Substitutions in a nanobody against a bacterial zinc ribbon protein

The target is a putative zinc ribbon domain-containing protein from bacteria, with this sequence: MEERKFCQCCGMPLDKPADAGTEANGSPSADYCRYCYQKGAFTAPDATMDDIIAFNLKFNAENGHPFGPQEEAEKMMRSWFPTLKRWQKA

The starting nanobody, numbered sequentially along the chain and not by an antibody scheme, is: QVQLVESGGGLVQSGDSLRLSCTASGRTSSLAVMGWYRQAPGKRRELVADIIFESSTNYADSVKGRFTISRDNTKDTVYLQMNSLKPEDTAVYYCNAETWWLRIQYWGKGTQVTVSS

Nothing here was tested at the bench, so every structure and every effect on binding is a computed prediction.

The first variant, S29→R/L102→T, is predicted to be harmful relative to the starting design. It puts a long, positively charged side chain in CDR1 and trades a hydrophobic one in CDR3 for a small polar one. Neither the starting nanobody nor this variant can be placed reliably on the target, so there are no contacts to explain the decline or to assign it to either substitution. The starting design remains the current lead.

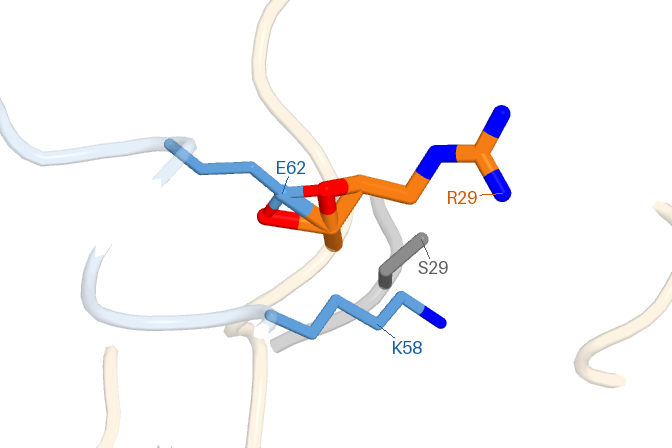
Close-up of S29→R with target K58 and E62, showing the old side chain in gray, the new one in orange and target residues in blue. Here and below, any dashes link polar atoms that lie close in one sampled model; a bond that most other predictions lack is treated as absent in the text.

W100→Y, in CDR3, is predicted to be advantageous. With tryptophan the model had no settled binding mode, but with tyrosine it finds one. Y100 lies against the target's C10, Y35, F55, N56 and F59 and makes a hydrogen bond to N56. This is a largely aromatic patch that includes a polar amide, and tyrosine plausibly suits it by offering a flat ring tipped with a hydroxyl. Tryptophan is aromatic too, but it is bulkier and carries its hydrogen-bond donor in a different place. This variant becomes the current lead.

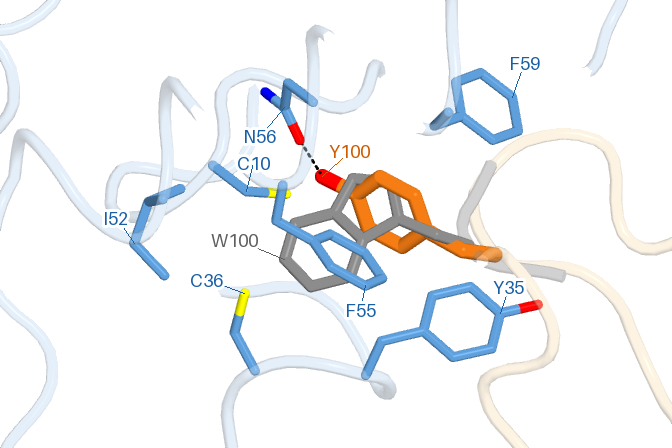
Close-up of W100→Y with target residues including C10, Y35, F55, N56 and F59.

In CDR1, V33→Y is predicted to be tolerated, with no real gain. The valine packs against target Y35, whereas the much larger tyrosine only grazes R34 and Y35. Elsewhere in the loop, the binder's S29 loses its backbone hydrogen bond to target E62, and S30 loses its bond to target N63. The extra bulk apparently finds no surface to cover, though the lost contacts carry no evident cost. V33 is kept.

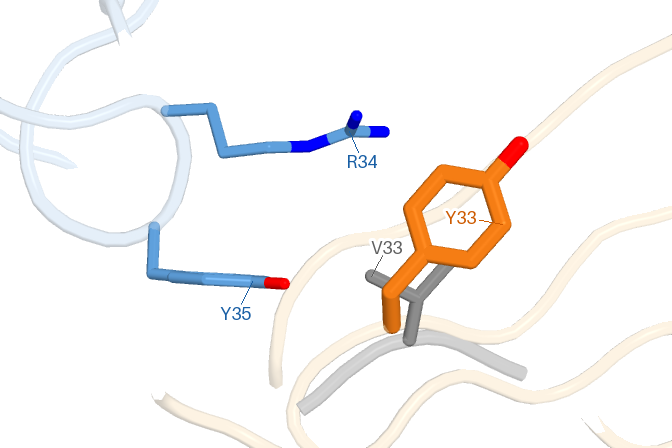
Close-up of V33→Y with target R34 and Y35.

The pair R27→Y/S56→Q is predicted to be harmless but no improvement. In CDR1, R27 rests on target E62 and hydrogen bonds to its backbone; the tyrosine hardly reaches that residue, and the bond from the binder's S29 backbone to E62 also goes. In CDR2, the longer glutamine keeps the serine's contact with target T43 and extends to Q38. A loss in one loop may offset a gain in the other, or neither may matter much. The current lead is unchanged.

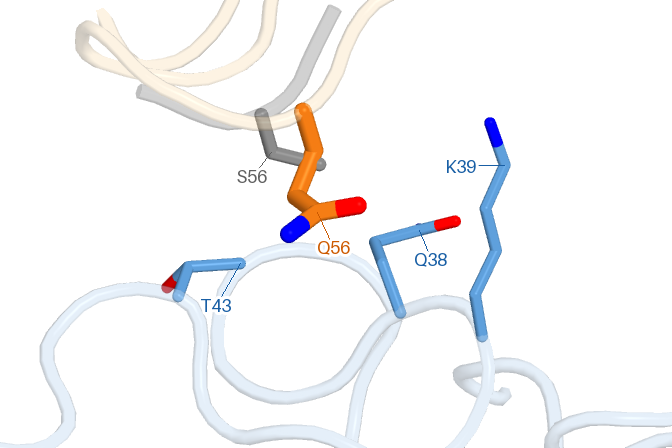
Close-up of S56→Q with target Q38, K39 and T43.

S30→D is predicted to make essentially no difference. Like the serine, the aspartate at this CDR1 position packs against target F59 and hydrogen bonds to N63, so a short polar side chain of either kind seems adequate in this setting. The neighboring S29 loses its contact with target K58 and its backbone bond to E62, and the binder's N58 loses a hydrogen bond to target K39, all without an apparent penalty. The serine stays.

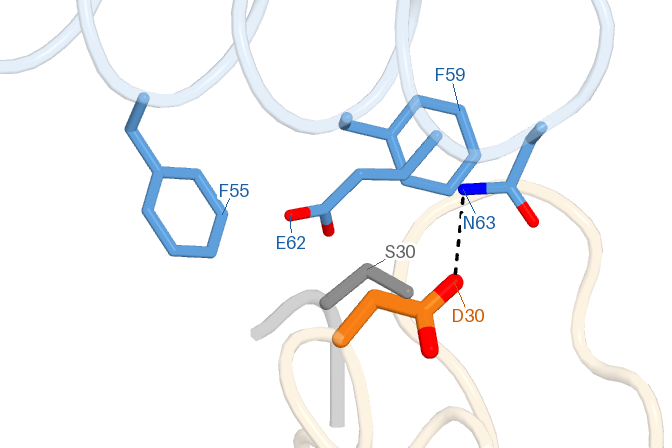
Close-up of S30→D with target F55, F59, E62 and N63.

Making Y100→L/L102→I together in CDR3 is predicted to be severely damaging. In the current lead, Y100 fills the patch around target Y35, F55 and F59 and bonds to N56, while L102 lies on target F59 and N63. The variant has no dependable pose at all. Leucine is hydrophobic but has neither the ring nor the hydroxyl, which makes position 100 the natural suspect. However, isoleucine branches closer to the backbone than leucine and could also disturb the loop, and this variant cannot separate the effects. Both substitutions are dropped.

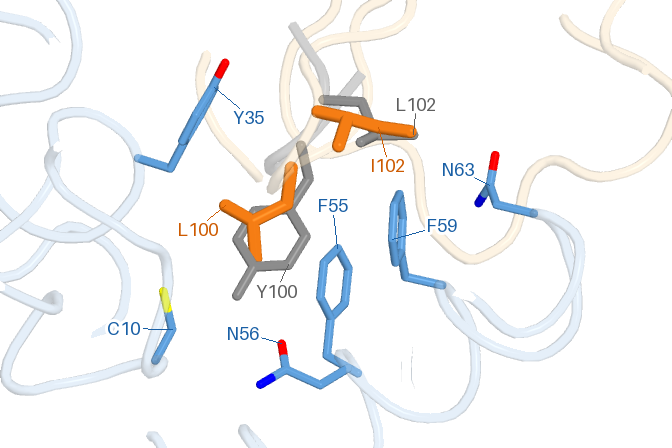
Close-up of Y100→L/L102→I with target C10, Y35, F55, N56, F59 and N63.

W101→R, also in CDR3, is predicted to be helpful. The tryptophan covers target G11, M12, P13, F59 and F67, and the arginine retains all of these except G11. Arginine can serve on such a surface because its aliphatic stem and flat guanidinium group pack well while the charge can remain near solvent.

The surrounding contacts shift too. The binder's Y100 gains packing on target M12 and gives up packing on N56, though it keeps that hydrogen bond. Binder S30 gains a bond to target E62 and R103 gains one to the backbone of target A18, while the T99 backbone loses its bond to target Y35. Since the arginine adds no partner of its own, the benefit may come from the nanobody seating differently around a more flexible side chain. R101 is carried forward in the new current lead.

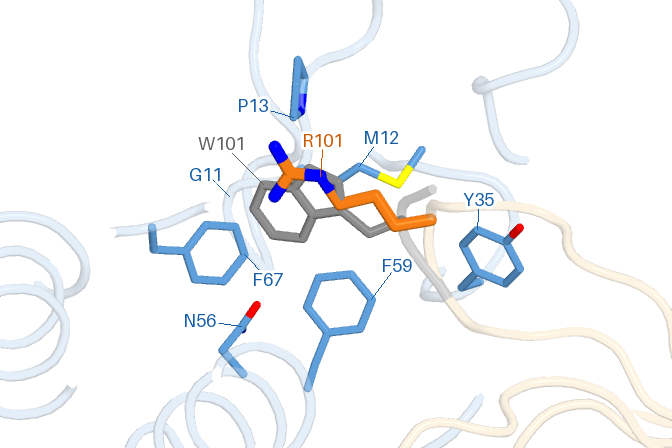
Close-up of W101→R with target residues including G11, M12, P13, F59 and F67.

For Y100→H, the predicted effect is strongly harmful. The tyrosine packs against target C10, M12, Y35, F55 and F59 and bonds to N56, but with histidine the model can no longer place the nanobody with confidence. Histidine has a ring and can form hydrogen bonds, so those properties alone are not enough. Being shorter and more polar, it probably cannot both cover the hydrophobic patch and reach N56. Y100 is retained.

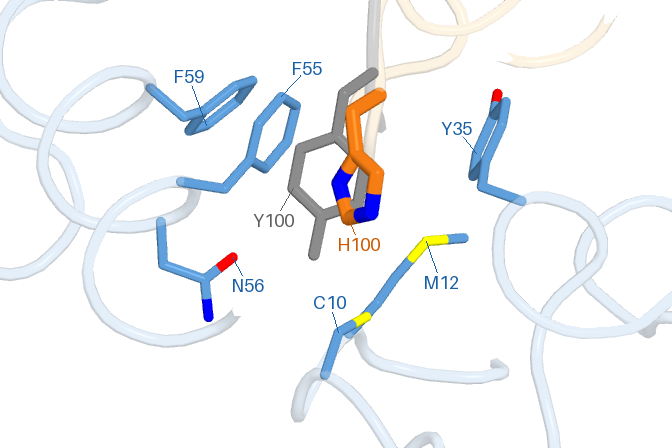
Close-up of Y100→H with target C10, M12, Y35, F55, N56 and F59.

The CDR1 combination S30→V/A32→W is predicted to be very damaging. In the current lead, S30 touches target F59 and hydrogen bonds to E62 and N63, and A32 sits against target Y35. After the substitutions, no reliable complex emerges. Valine cannot make the serine's side-chain hydrogen bonds, and tryptophan may be too large for the space that alanine occupies beside Y35. Either could be responsible, and neither is kept.

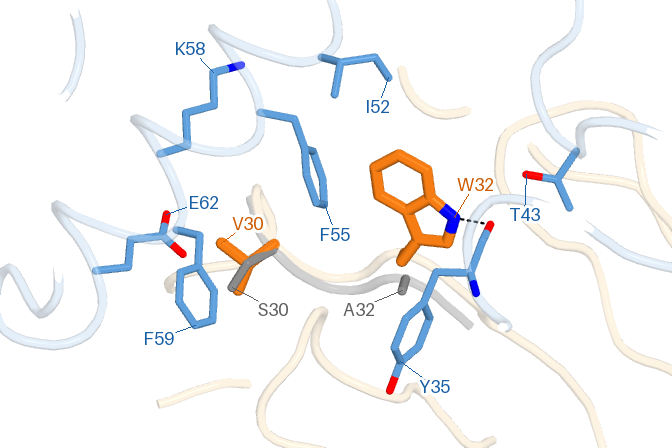
Close-up of S30→V/A32→W with target residues including Y35, F55, F59 and E62.

Y100→R is predicted to be highly damaging. The tyrosine's packing around target Y35, F55 and F59 and its bond to N56 give way to a model with no trustworthy pose. Arginine has length and hydrogen-bond donors, but here it would presumably bring a charge into a mostly nonpolar site with no acidic partner. Tryptophan, histidine and leucine (the last alongside L102→I) also gave no settled pose, which suggests that the site needs tyrosine's particular size and shape together with its hydroxyl. The current lead stands.

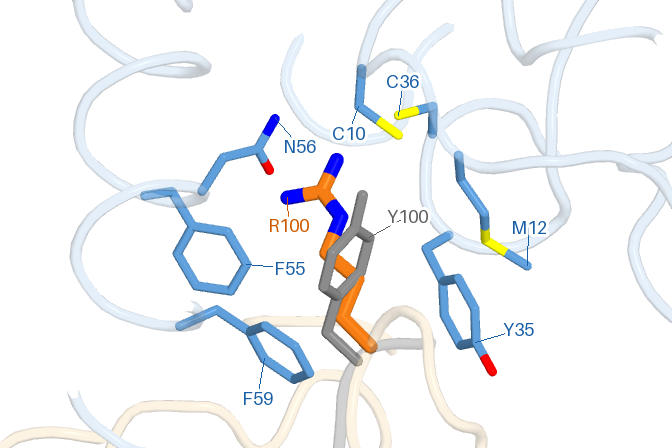
Close-up of Y100→R with target residues including C10, M12, Y35, F55, N56 and F59.

With S30→N, the prediction is a harmful change, although the nanobody still docks. Asparagine keeps the contact with target F59 and a hydrogen bond to E62, but loses the bond to N63 and the one made through its own backbone to E62. The binder's S29 also loses its backbone bond to E62, and Y100 comes away from target M12. Size alone is an unlikely explanation, because the similarly sized aspartate was tolerated in an earlier lead. Aspartate preserved the bond to N63, so the amide may fit this local network less well. S30 remains.

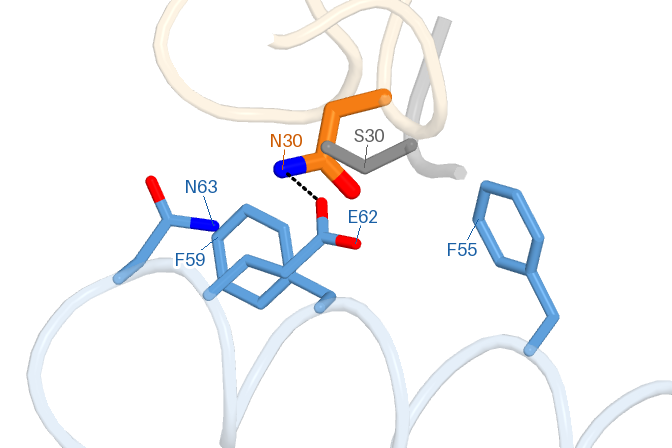
Close-up of S30→N with target F55, F59, E62 and N63.

An advantageous result is predicted for N58→D in CDR2. In the current lead, the asparagine makes only glancing contact with target K39, whereas the aspartate forms a salt bridge with it. The side chains are nearly identical in size and shape, so the gain most likely comes from placing a negative charge opposite the lysine. The variant with D58 becomes the current lead.

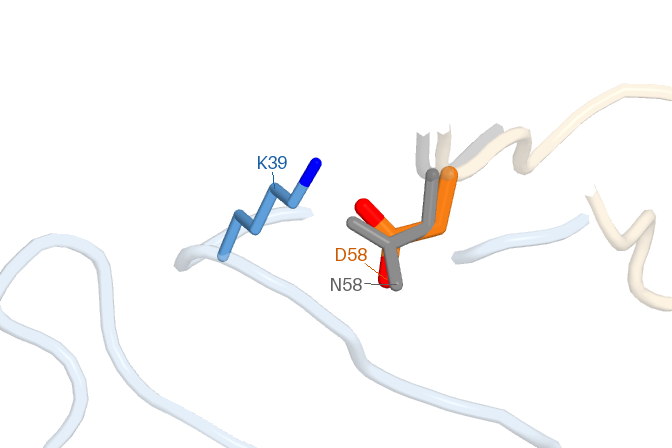
Close-up of N58→D with target K39.

I52→L/S56→E, both in CDR2, is predicted to be harmful. The binder's I52 packs against target Y35, Q38 and T43, but leucine holds only Y35. Glutamate at position 56 adds Q38 to the serine's contact with T43. Meanwhile the binder's V33 loses its packing on target Y35, and the salt bridge from D58 to target K39 breaks. Glutamine made the same contacts at position 56 in a tolerated variant, so length there is probably not the problem. The leucine's different branching or the glutamate's added charge could be, and the current lead keeps I52 and S56.

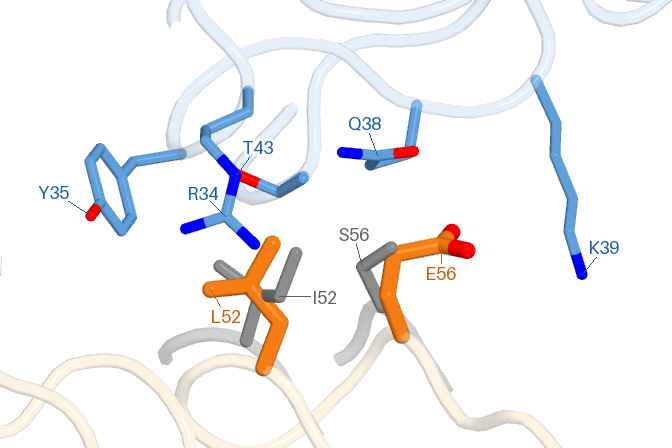
Close-up of I52→L/S56→E with target R34, Y35, Q38, K39 and T43.

In CDR3, T99→Y/R103→G is predicted to be helpful. The threonine only brushes target Y35, F59 and N63, while the tyrosine packs against F59 and N63 and hydrogen bonds to E62 and N63. It appears to take over from other binder residues, since S30 loses its side-chain bonds to E62 and N63, and L102 no longer packs on N63.

At position 103, the arginine bonds to the backbone of target A18 but also lies close to the positive charge of target R34. Glycine, which merely skims target Y35, gives up that bond and removes the likely repulsion. Better coverage of the target helix and relief of a charge clash are both reasonable explanations, but neither substitution was tried alone. Both go into the current lead.

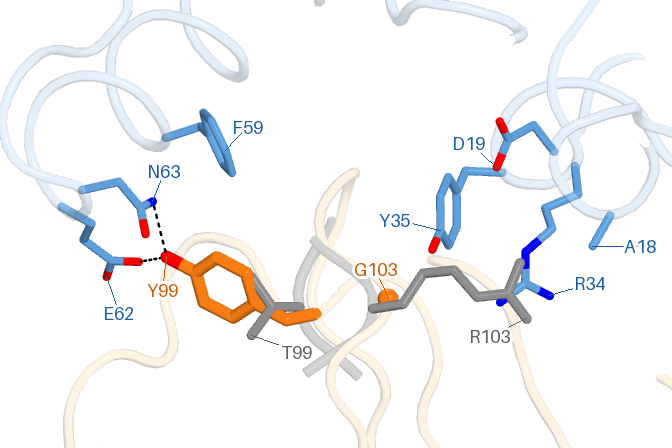
Close-up of T99→Y/R103→G with target residues including A18, R34, Y35, F59, E62 and N63.

S29→A in CDR1 is predicted to be harmless, leaving the design about where it was. Alanine loses the serine's packing and side-chain hydrogen bond with target E62, but keeps the contact with target K58 and the backbone bond to E62. The hydroxyl therefore seems dispensable. With nothing gained, S29 is kept.

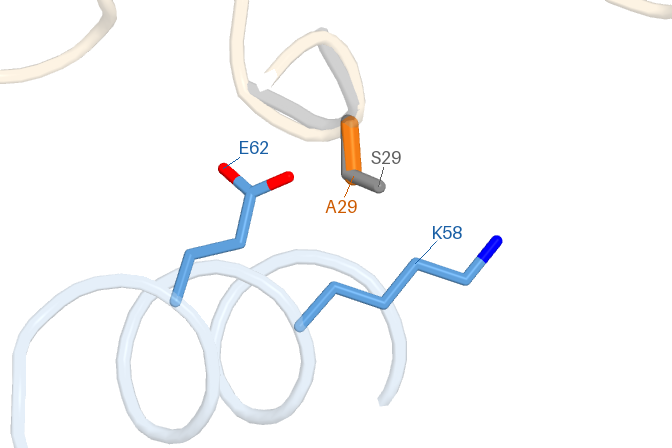
Close-up of S29→A with target K58 and E62.

S56→N in CDR2 is predicted to be tolerated, without benefit. Serine and asparagine both rest on target T43, and the amide finds no new partner. Together with the earlier glutamine variant, this suggests a position that accepts neutral polar side chains of several lengths. The current lead is unchanged.

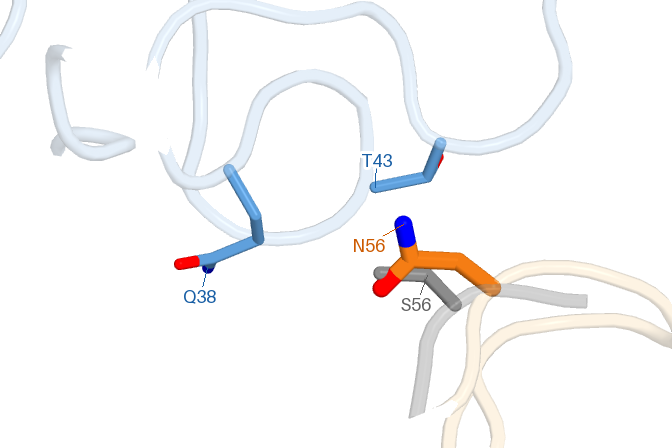
Close-up of S56→N with target Q38 and T43.

The best design overall carries N58→D/T99→Y/W100→Y/W101→R/R103→G. It is predicted to be far better than the starting nanobody and has a confidently modelled interface. Its sequence is: QVQLVESGGGLVQSGDSLRLSCTASGRTSSLAVMGWYRQAPGKRRELVADIIFESSTDYADSVKGRFTISRDNTKDTVYLQMNSLKPEDTAVYYCNAEYYRLGIQYWGKGTQVTVSS

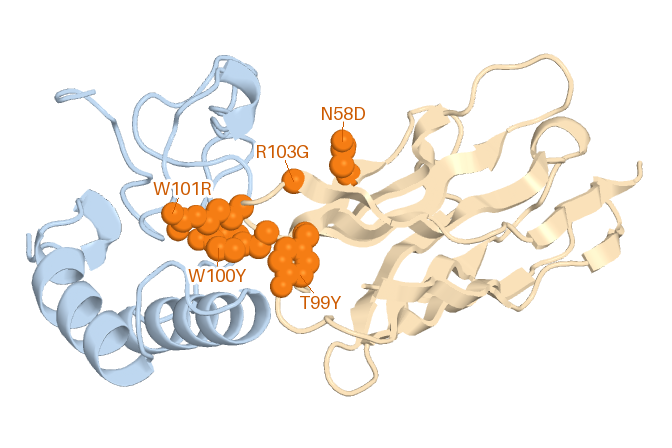
The whole final complex, with the target in pale blue, the binder in pale orange and the side chains that differ from the start as orange spheres.

For this target, the predictions favor an interface centered on CDR3. Above all they favor tyrosine at binder position 100, packed against target C10, M12, Y35, F55 and F59 and hydrogen bonded to N56. Beside it, arginine is preferred to tryptophan at 101, lying across target M12, P13, F59 and F67. Tyrosine at 99, which engages target F59, E62 and N63, is favored together with glycine at 103, which leaves no positive side chain there to face target R34. The binder's E98 meets that arginine with a salt bridge and also bonds to target Y35, although it was never varied.

Around this core, the predictions favor aspartate at binder position 58, opposite target K39. They also support keeping the compact A32 and V33 and the branched I52 against target Y35, and a small polar serine at 30. CDR1 residues 27 to 29 contact target E62, but their side chains appear less critical, and position 56 accepts neutral polar alternatives. The changes to avoid are any of the tested replacements for Y100, asparagine at 30, and the combinations S30→V/A32→W, I52→L/S56→E and, at least in the starting design, S29→R/L102→T.